Nanobody variants against a molybdopterin converting factor subunit

The target is the small subunit of molybdopterin converting factor from Bacillota. The site spans a largely hydrophobic stretch of strands and the adjoining loops, with charged residues on nearby helices. All binding outcomes here are predictions drawn from computed structures of the complex, and nothing is measured.

Target sequence: MIEVRLFATFREGREKVQFLDPKTYKNAYEVLDYLQIPYEDVAIYLINGRHAKLDDYIKEGDILAIFPPVGGG

Starting nanobody (VHH) sequence: EVQLVESGGGLVQPGGSLRLSCAASGFTSIPILTAWYRQAPGKGRELVAGIVYDGEIIYADSVKGRFTISRDNAKNTLYLQMNSLRPEDTAVYYCAAYVNNPRRRGDYITYWGQGTLVTVSS

Backbone model:
Amino acid sequence: MIEVRLFATFREGREKVQFLDPKTYKNAYEVLDYLQIPYEDVAIYLINGRHAKLDDYIKEGDILAIFPPVGGG
Amino acid sequence: EVQLVESGGGLVQPGGSLRLSCAASGFTSIPILTAWYRQAPGKGRELVAGIVYDGEIIYADSVKGRFTISRDNAKNTLYLQMNSLRPEDTAVYYCAAYVNNPRRRGDYITYWGQGTLVTVSS
Repeated sequence: MIEVRLFATFREGREKVQFLDPKTYKNAYEVLDYLQIPYEDVAIYLINGRHAKLDDYIKEGDILAIFPPVGGG
Repeated sequence: EVQLVESGGGLVQPGGSLRLSCAASGFTSIPILTAWYRQAPGKGRELVAGIVYDGEIIYADSVKGRFTISRDNAKNTLYLQMNSLRPEDTAVYYCAAYVNNPRRRGDYITYWGQGTLVTVSS
């Protein structure tokens, strides 16, 4: 399983933490498709605390952190 | 202009403590994330602790229970209290702040401090 941590406005209508199967979701694009988050809405993306690209492969035990921009009202 | 200035690094024995400071100035908008990163020799820079703009605090699993991040709003200063230090905590520690790119579409600007060296050795 991977752990997906969502922050700020990404939590609206969603659980703060999602547990997903890396055999099913191979990179952040697939995770974002599942979460219905537009790719352009991702400001910061970290894998295990390190900056990552949305197409970097995800592996068992990874912790993803996904942050939106600071929202306008 | 945005500036981040770290201080407080040094040499300490295993089990010891240090408090890092990051003085911030020049911000015109609220950062998405204000954080401490560290980089050990031969490794990539990794998140240690952070404060999200909504106030949530994040820790790397390897430092939970030993490190405490905090902020003094009056001084515009971010702190990292590091207790129970281990040799594997040896690294250059960096203060970072992430702000929205003015064009708003999924982009950000990252500001970094100069880094402060922490060495944990007997």

Numbering is sequential along each chain and follows no antibody scheme. The nanobody uses all three CDR loops and some framework to cover target residues including F7, I44, H51, F67 and V70. Each variant is built on and compared with the baseline, the best design so far, and its mutations are kept only if it ranks better.

The first variant changes L to D at position 33, in CDR1, and ranks far worse. The leucine rests against target I44 and F67, whereas the aspartate variant has no reliable pose. Burying a charge against these hydrophobic side chains is probably costly.

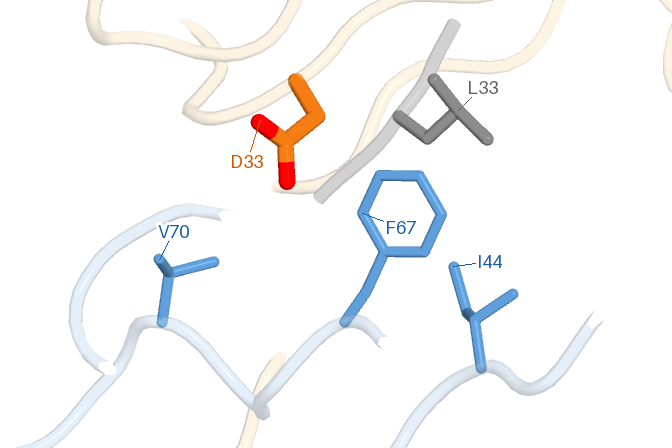
L to D at position 33, with the old side chain in gray, the new one in orange, and target I44, F67 and V70 in blue. Each close-up shows one of several predicted models, with close polar atoms joined by dashes; some don't hold up in repeat predictions, and the text doesn't count them.

Next door, I to V at position 32 leaves computed binding about the same. Valine is a carbon smaller but still reaches target I44, P69 and V70. Elsewhere, binder D54 gains contact with target A8 while binder Y37 loses target H51. Isoleucine stays.

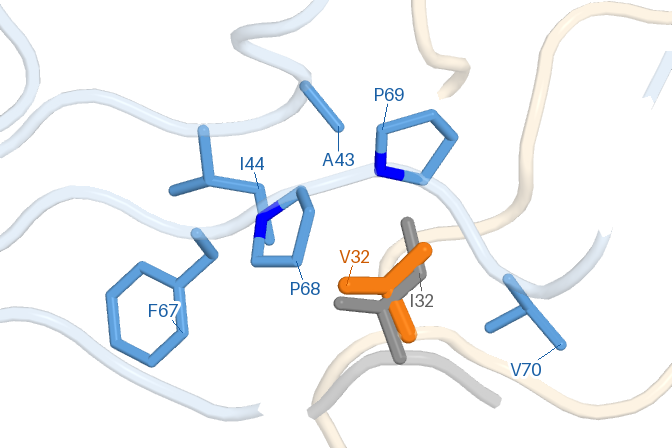
I to V at position 32, near target I44, P69 and V70.

A variant combining Y to L at position 98 with N to M at position 100 is predicted to bind far worse. In the baseline's CDR3, Y98 lies against target I44 and H51 and hydrogen-bonds to the histidine. Binder N100 touches target P69 and V70 and hydrogen-bonds to the V70 backbone. Both replacements remove polar groups, but the resulting model is uncertain and neither can be blamed alone.

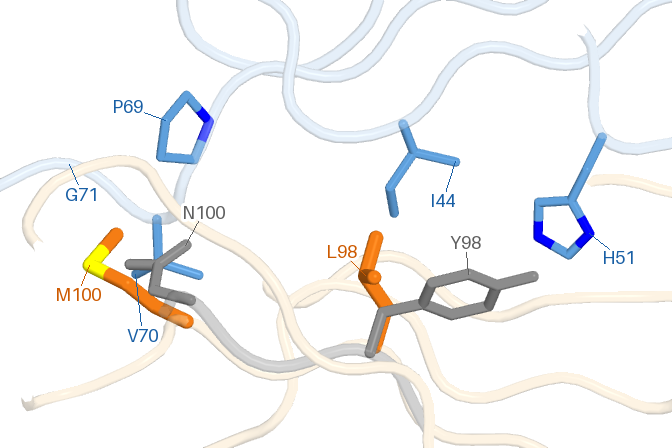
Y to L at position 98 and N to M at position 100, overlaid on the baseline pose with target I44, H51, P69 and V70.

Pairing I to Y at position 30 with I to Y at position 58 sends computed binding sharply down. In CDR1, I30 only grazes target V70, while I58 in CDR2 sits against target F7 and F67. No dependable pose emerges. A tyrosine may crowd those rings, though the pair does not isolate that effect.

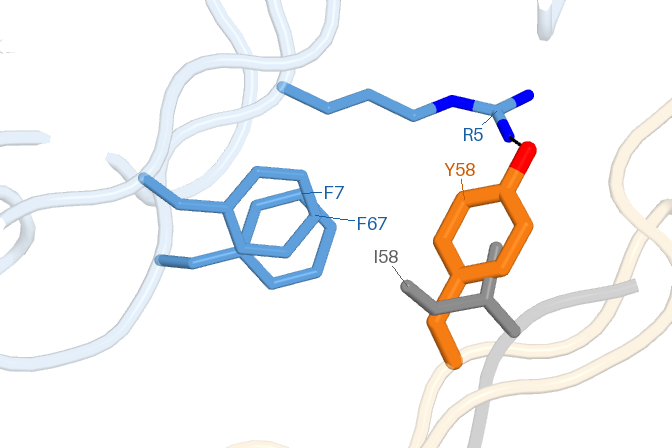
I to Y at position 58, with target R5, F7 and F67.

With Y to W at position 98, the nanobody is expected to be a weaker binder. The larger indole may fit poorly where tyrosine meets target I44 and H51, but the variant cannot be placed firmly enough to tell.

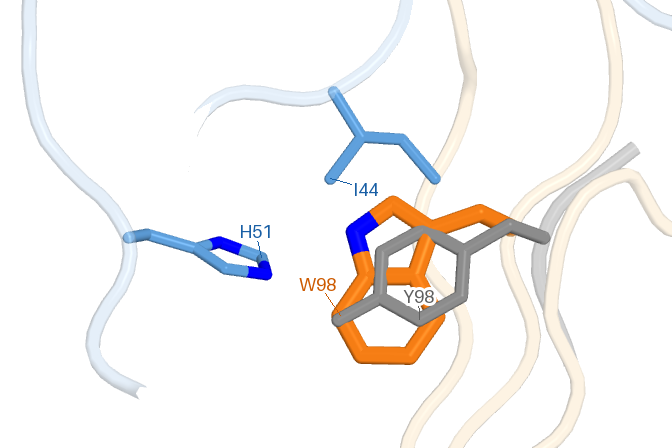
Y to W at position 98, beside target I44 and H51.

Changing R to Q at position 104 makes little difference to the ranking. Neither side chain holds a contact with the target from this part of CDR3, so the positive charge appears dispensable.

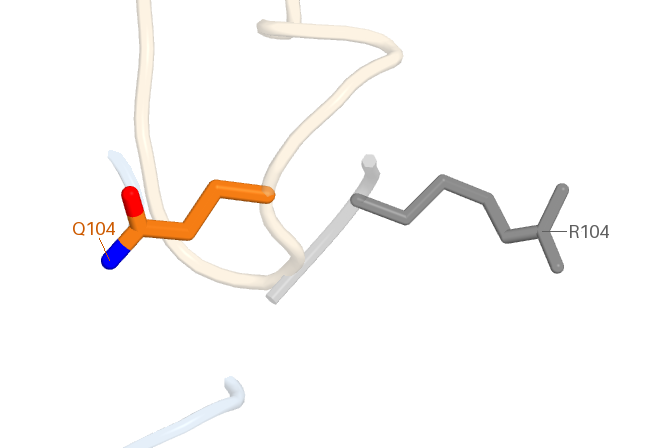
R to Q at position 104, with the baseline overlaid on the variant's pose and no target residue close enough to draw.

Together, L to I at position 33 and D to A at position 54 rank far worse. Binder L33 normally covers target I44 and F67, and D54 in CDR2 just brushes target A8. Isoleucine branches closer to the backbone than leucine and might disturb the fit. With two mutations and no trustworthy pose, the cause remains open.

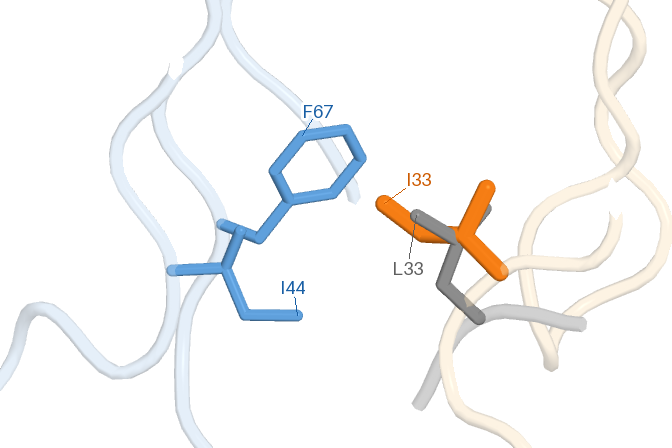
L to I at position 33, with target I44 and F67.

Predicted binding holds steady after R to P at position 105. This CDR3 arginine has only a glancing contact with target E40, and proline makes no lasting contact, so there seems little to lose. The starting design is still the baseline.

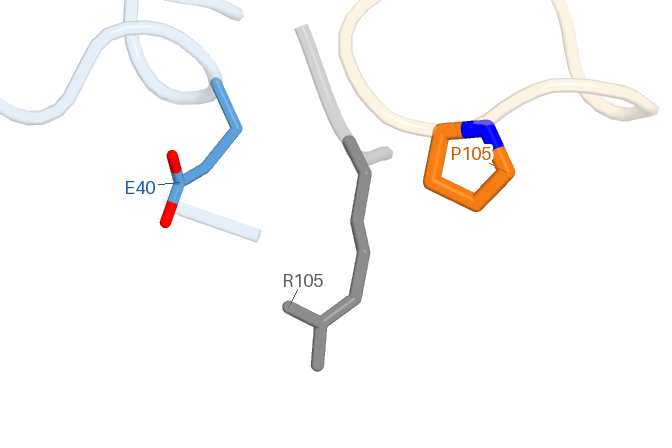
R to P at position 105, near target E40.

The mutation D to N at position 54 is predicted to boost binding greatly. Where aspartate skims target A8, asparagine settles against it. Nearby, binder E56 leaves target F7, hydrogen-bonds to the backbone of target A8 and lies against its salt-bridge partner, target R11. The backbone of binder Y59 also gains a hydrogen bond to target R5. Removing a negative charge close to E56, with almost no change in size, may let CDR2 seat itself better. This variant becomes the baseline.

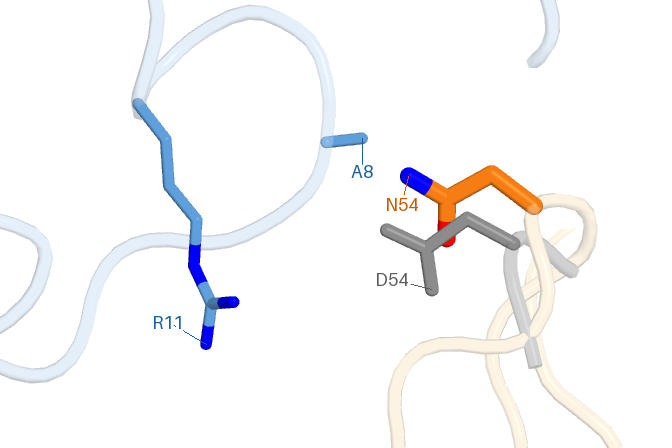
D to N at position 54, with target A8 and R11.

On this baseline, Y to F at position 98 ranks far worse. Phenylalanine retains the ring that meets target I44 and H51 but lacks the hydroxyl available for hydrogen bonding to the histidine. The variant has no convincing pose, so the contacts cannot establish why it falls so far.

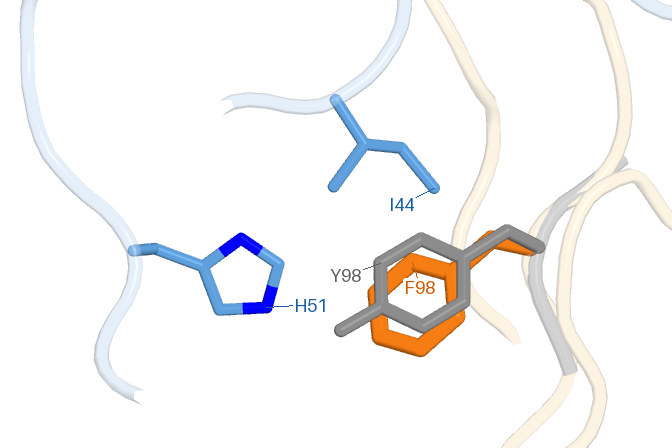
Y to F at position 98, beside target I44 and H51.

Computed binding is essentially unchanged by D to S at position 107. Neither residue consistently reaches the target from this CDR3 position, which probably explains the tolerance.

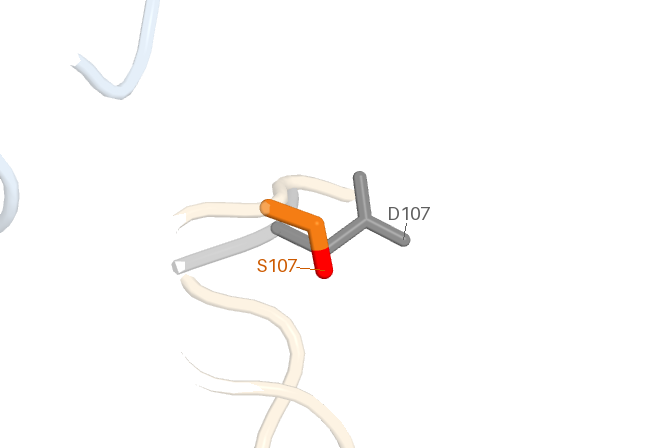
D to S at position 107, with no target residue close enough to draw.

One residue along, Y to W at position 108 is predicted to diminish binding. Tyrosine contacts both A43 and I44 on a target strand, while tryptophan keeps only A43. The bigger ring apparently fits less well, a reminder that added bulk need not add packing.

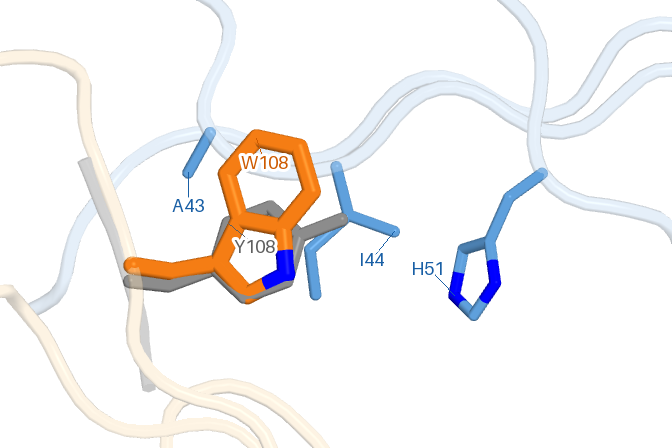
Y to W at position 108, with target A43, I44 and H51.

In CDR2, Y to Q at position 53 is expected to give a much weaker binder. The tyrosine spans target loop residues A8 and V70, and the model finds no settled pose with glutamine. A flexible polar side chain is probably a poor substitute for a broad ring against these small nonpolar groups.

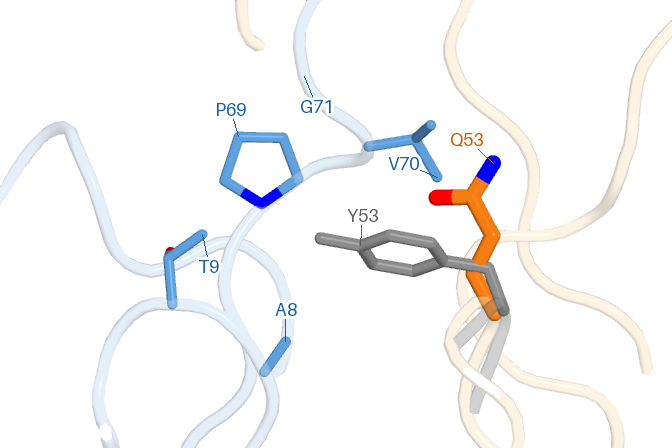
Y to Q at position 53, overlaid on the baseline pose near target A8, P69 and V70.

The variant with R to T at position 103 ranks level with the baseline. Neither residue forms a persistent target contact, consistent with this stretch of CDR3 contributing little directly.

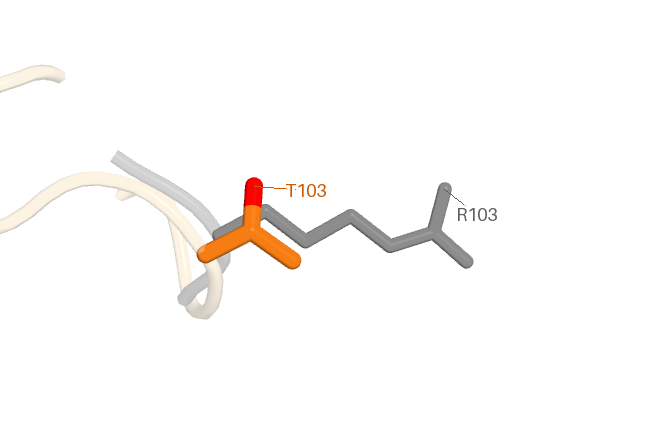
R to T at position 103, with no target residue close enough to draw.

Combining N to Y at position 54 with Y to W at position 59 makes computed binding go down steeply. The new Y54 still touches target A8 and even adds a hydrogen bond to its backbone. However, W59 loses the backbone hydrogen bond to target R5 and scarcely reaches that residue. Binder I32, L33 and Y37 also lose their contacts with target P69, I44 and H51, respectively. The two enlarged CDR2 residues may together shift the nanobody, so that a local gain costs packing elsewhere.

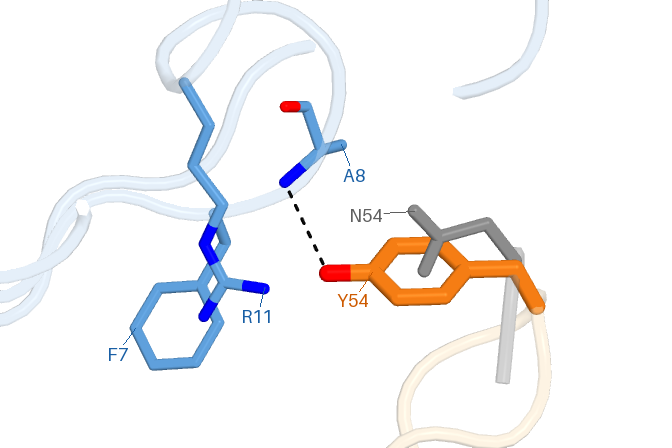
N to Y at position 54, with target F7, A8 and R11.

With I to F at position 58, the design is predicted to bind far worse. Phenylalanine meets target F7 and F67 just as isoleucine does, but binder L47 loses target L46, and the backbone of binder Y59 loses its hydrogen bond to target R5. The ring may take up too much room and hold its neighbors away from the target.

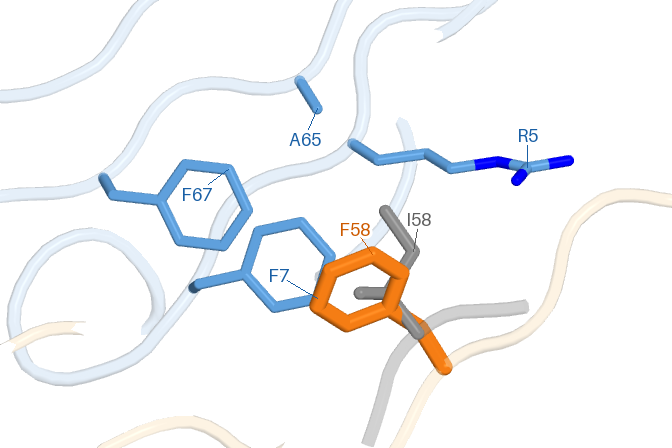
I to F at position 58, with target R5, F7, A65 and F67.

A variant carrying Y to Q at position 59 and T to P at position 110 ranks better. Q59 keeps the hydrogen bond to target R5, which uses the binder's backbone and so needs no ring. Neither residue at position 110 steadily touches the target. Elsewhere in CDR3, R105 now rests on target E40, and G106 regains the backbone-to-backbone hydrogen bond with E40 seen in the starting design. Binder N54 loses contact with target A8. Proline might steady CDR3, but the credit belongs to the pair, and both mutations enter the baseline.

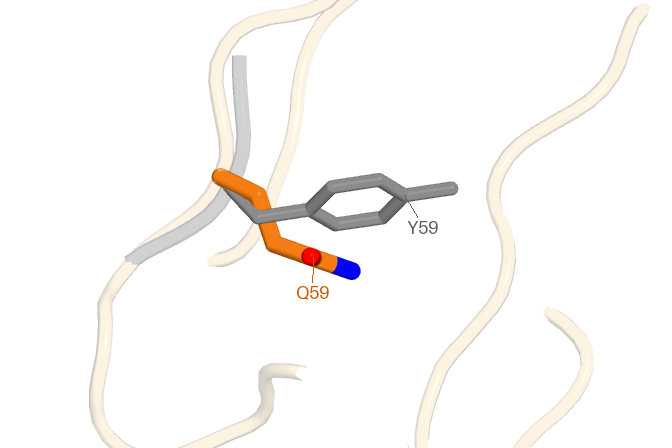
Y to Q at position 59, with no target residue close enough to draw.

Applied to this baseline, Y to F at position 98 makes computed binding go up. The ring stays against target I44 and H51. Its hydrogen bond to H51 disappears, but binder Y37 and Y108 now hydrogen-bond to that histidine. Binder N54 recovers target A8, while binder Y108 and W112 lose packing against target A43 and H51, respectively. The same mutation ranks far worse without Q59 and P110, which suggests that this pair helps neighboring tyrosines take over the hydroxyl's role. F98 is carried forward.

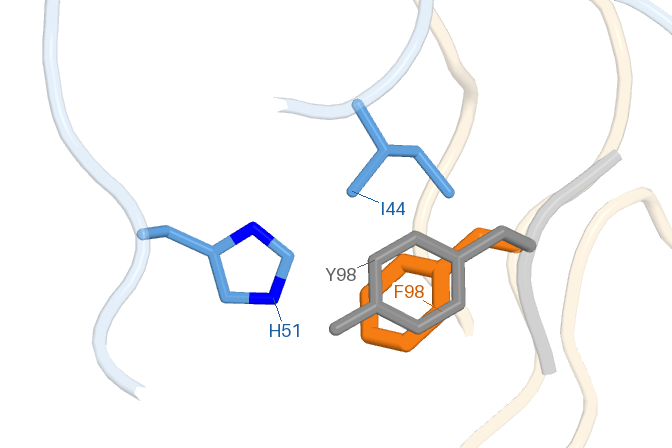
Y to F at position 98, with target I44 and H51.

Changing E to D at position 56 leaves the ranking about the same. The shorter acid preserves the packing and salt bridge with target R11, along with the hydrogen bond to the backbone of target A8. Binder Y53 adds packing against target P69 and a hydrogen bond to its backbone, without a clear predicted benefit. Glutamate stays.

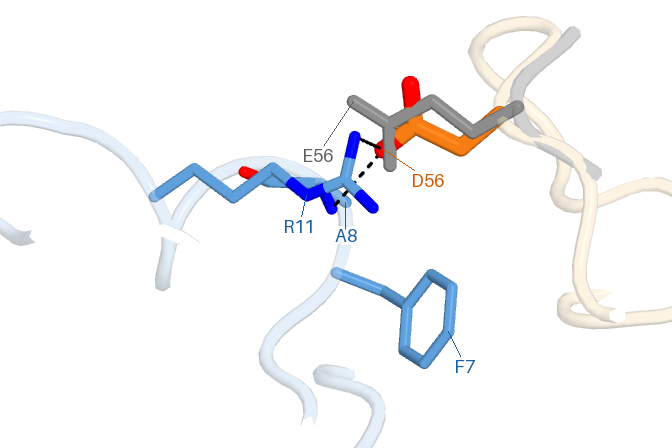
E to D at position 56, with target F7, A8 and R11.

The best design overall carries D to N at position 54, Y to Q at position 59, Y to F at position 98 and T to P at position 110. It ranks far better than the start, and its interface is modeled with confidence.

Final sequence: EVQLVESGGGLVQPGGSLRLSCAASGFTSIPILTAWYRQAPGKGRELVAGIVYNGEIIQADSVKGRFTISRDNAKNTLYLQMNSLRPEDTAVYYCAAFVNNPRRRGDYIPYWGQGTLVTVSS

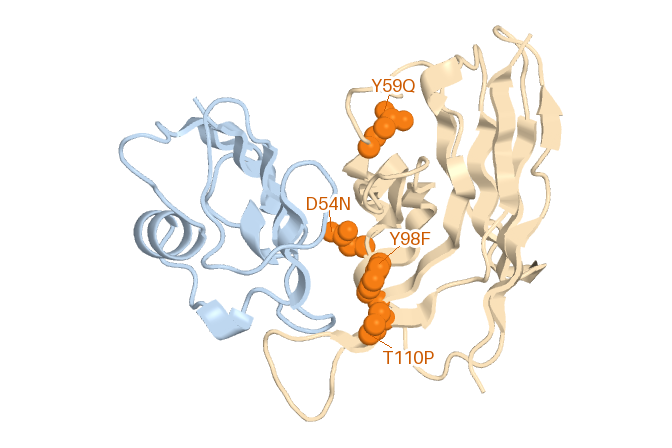
The whole final complex, with the target in pale blue, the binder in pale orange and side chains that differ from the start as orange spheres.

Against this target, the predictions favor compact hydrophobic side chains at the center. Binder I32, L33, V52 and I58 together cover target F7, I44 and F67, with valine tolerated at position 32. Beside them, the binder's aromatic Y53 spans target A8 and V70. CDR2 does best with neutral asparagine at position 54 and an acid of either length at position 56, facing target R11.

Around target I44 and H51, the models favor single aromatic rings at binder positions 98 and 108, with a hydrogen-bond partner for the histidine. Phenylalanine is preferred at 98 only in the background containing Q59 and P110, where Y37 and Y108 fill that role. Binder L47, N100 and G106 hydrogen-bond to the target backbone at G49, V70 and E40, and binder D61 and R105 form salt bridges with target R5 and D41 in the final model. The mutations at positions 103, 104 and 107 matter little.

The predictions argue against an acid at position 33, glutamine at 53, an aromatic ring at 58 and tryptophan at 98 or 108. They favor side chains that fit the available space and preserve their neighbors' contacts.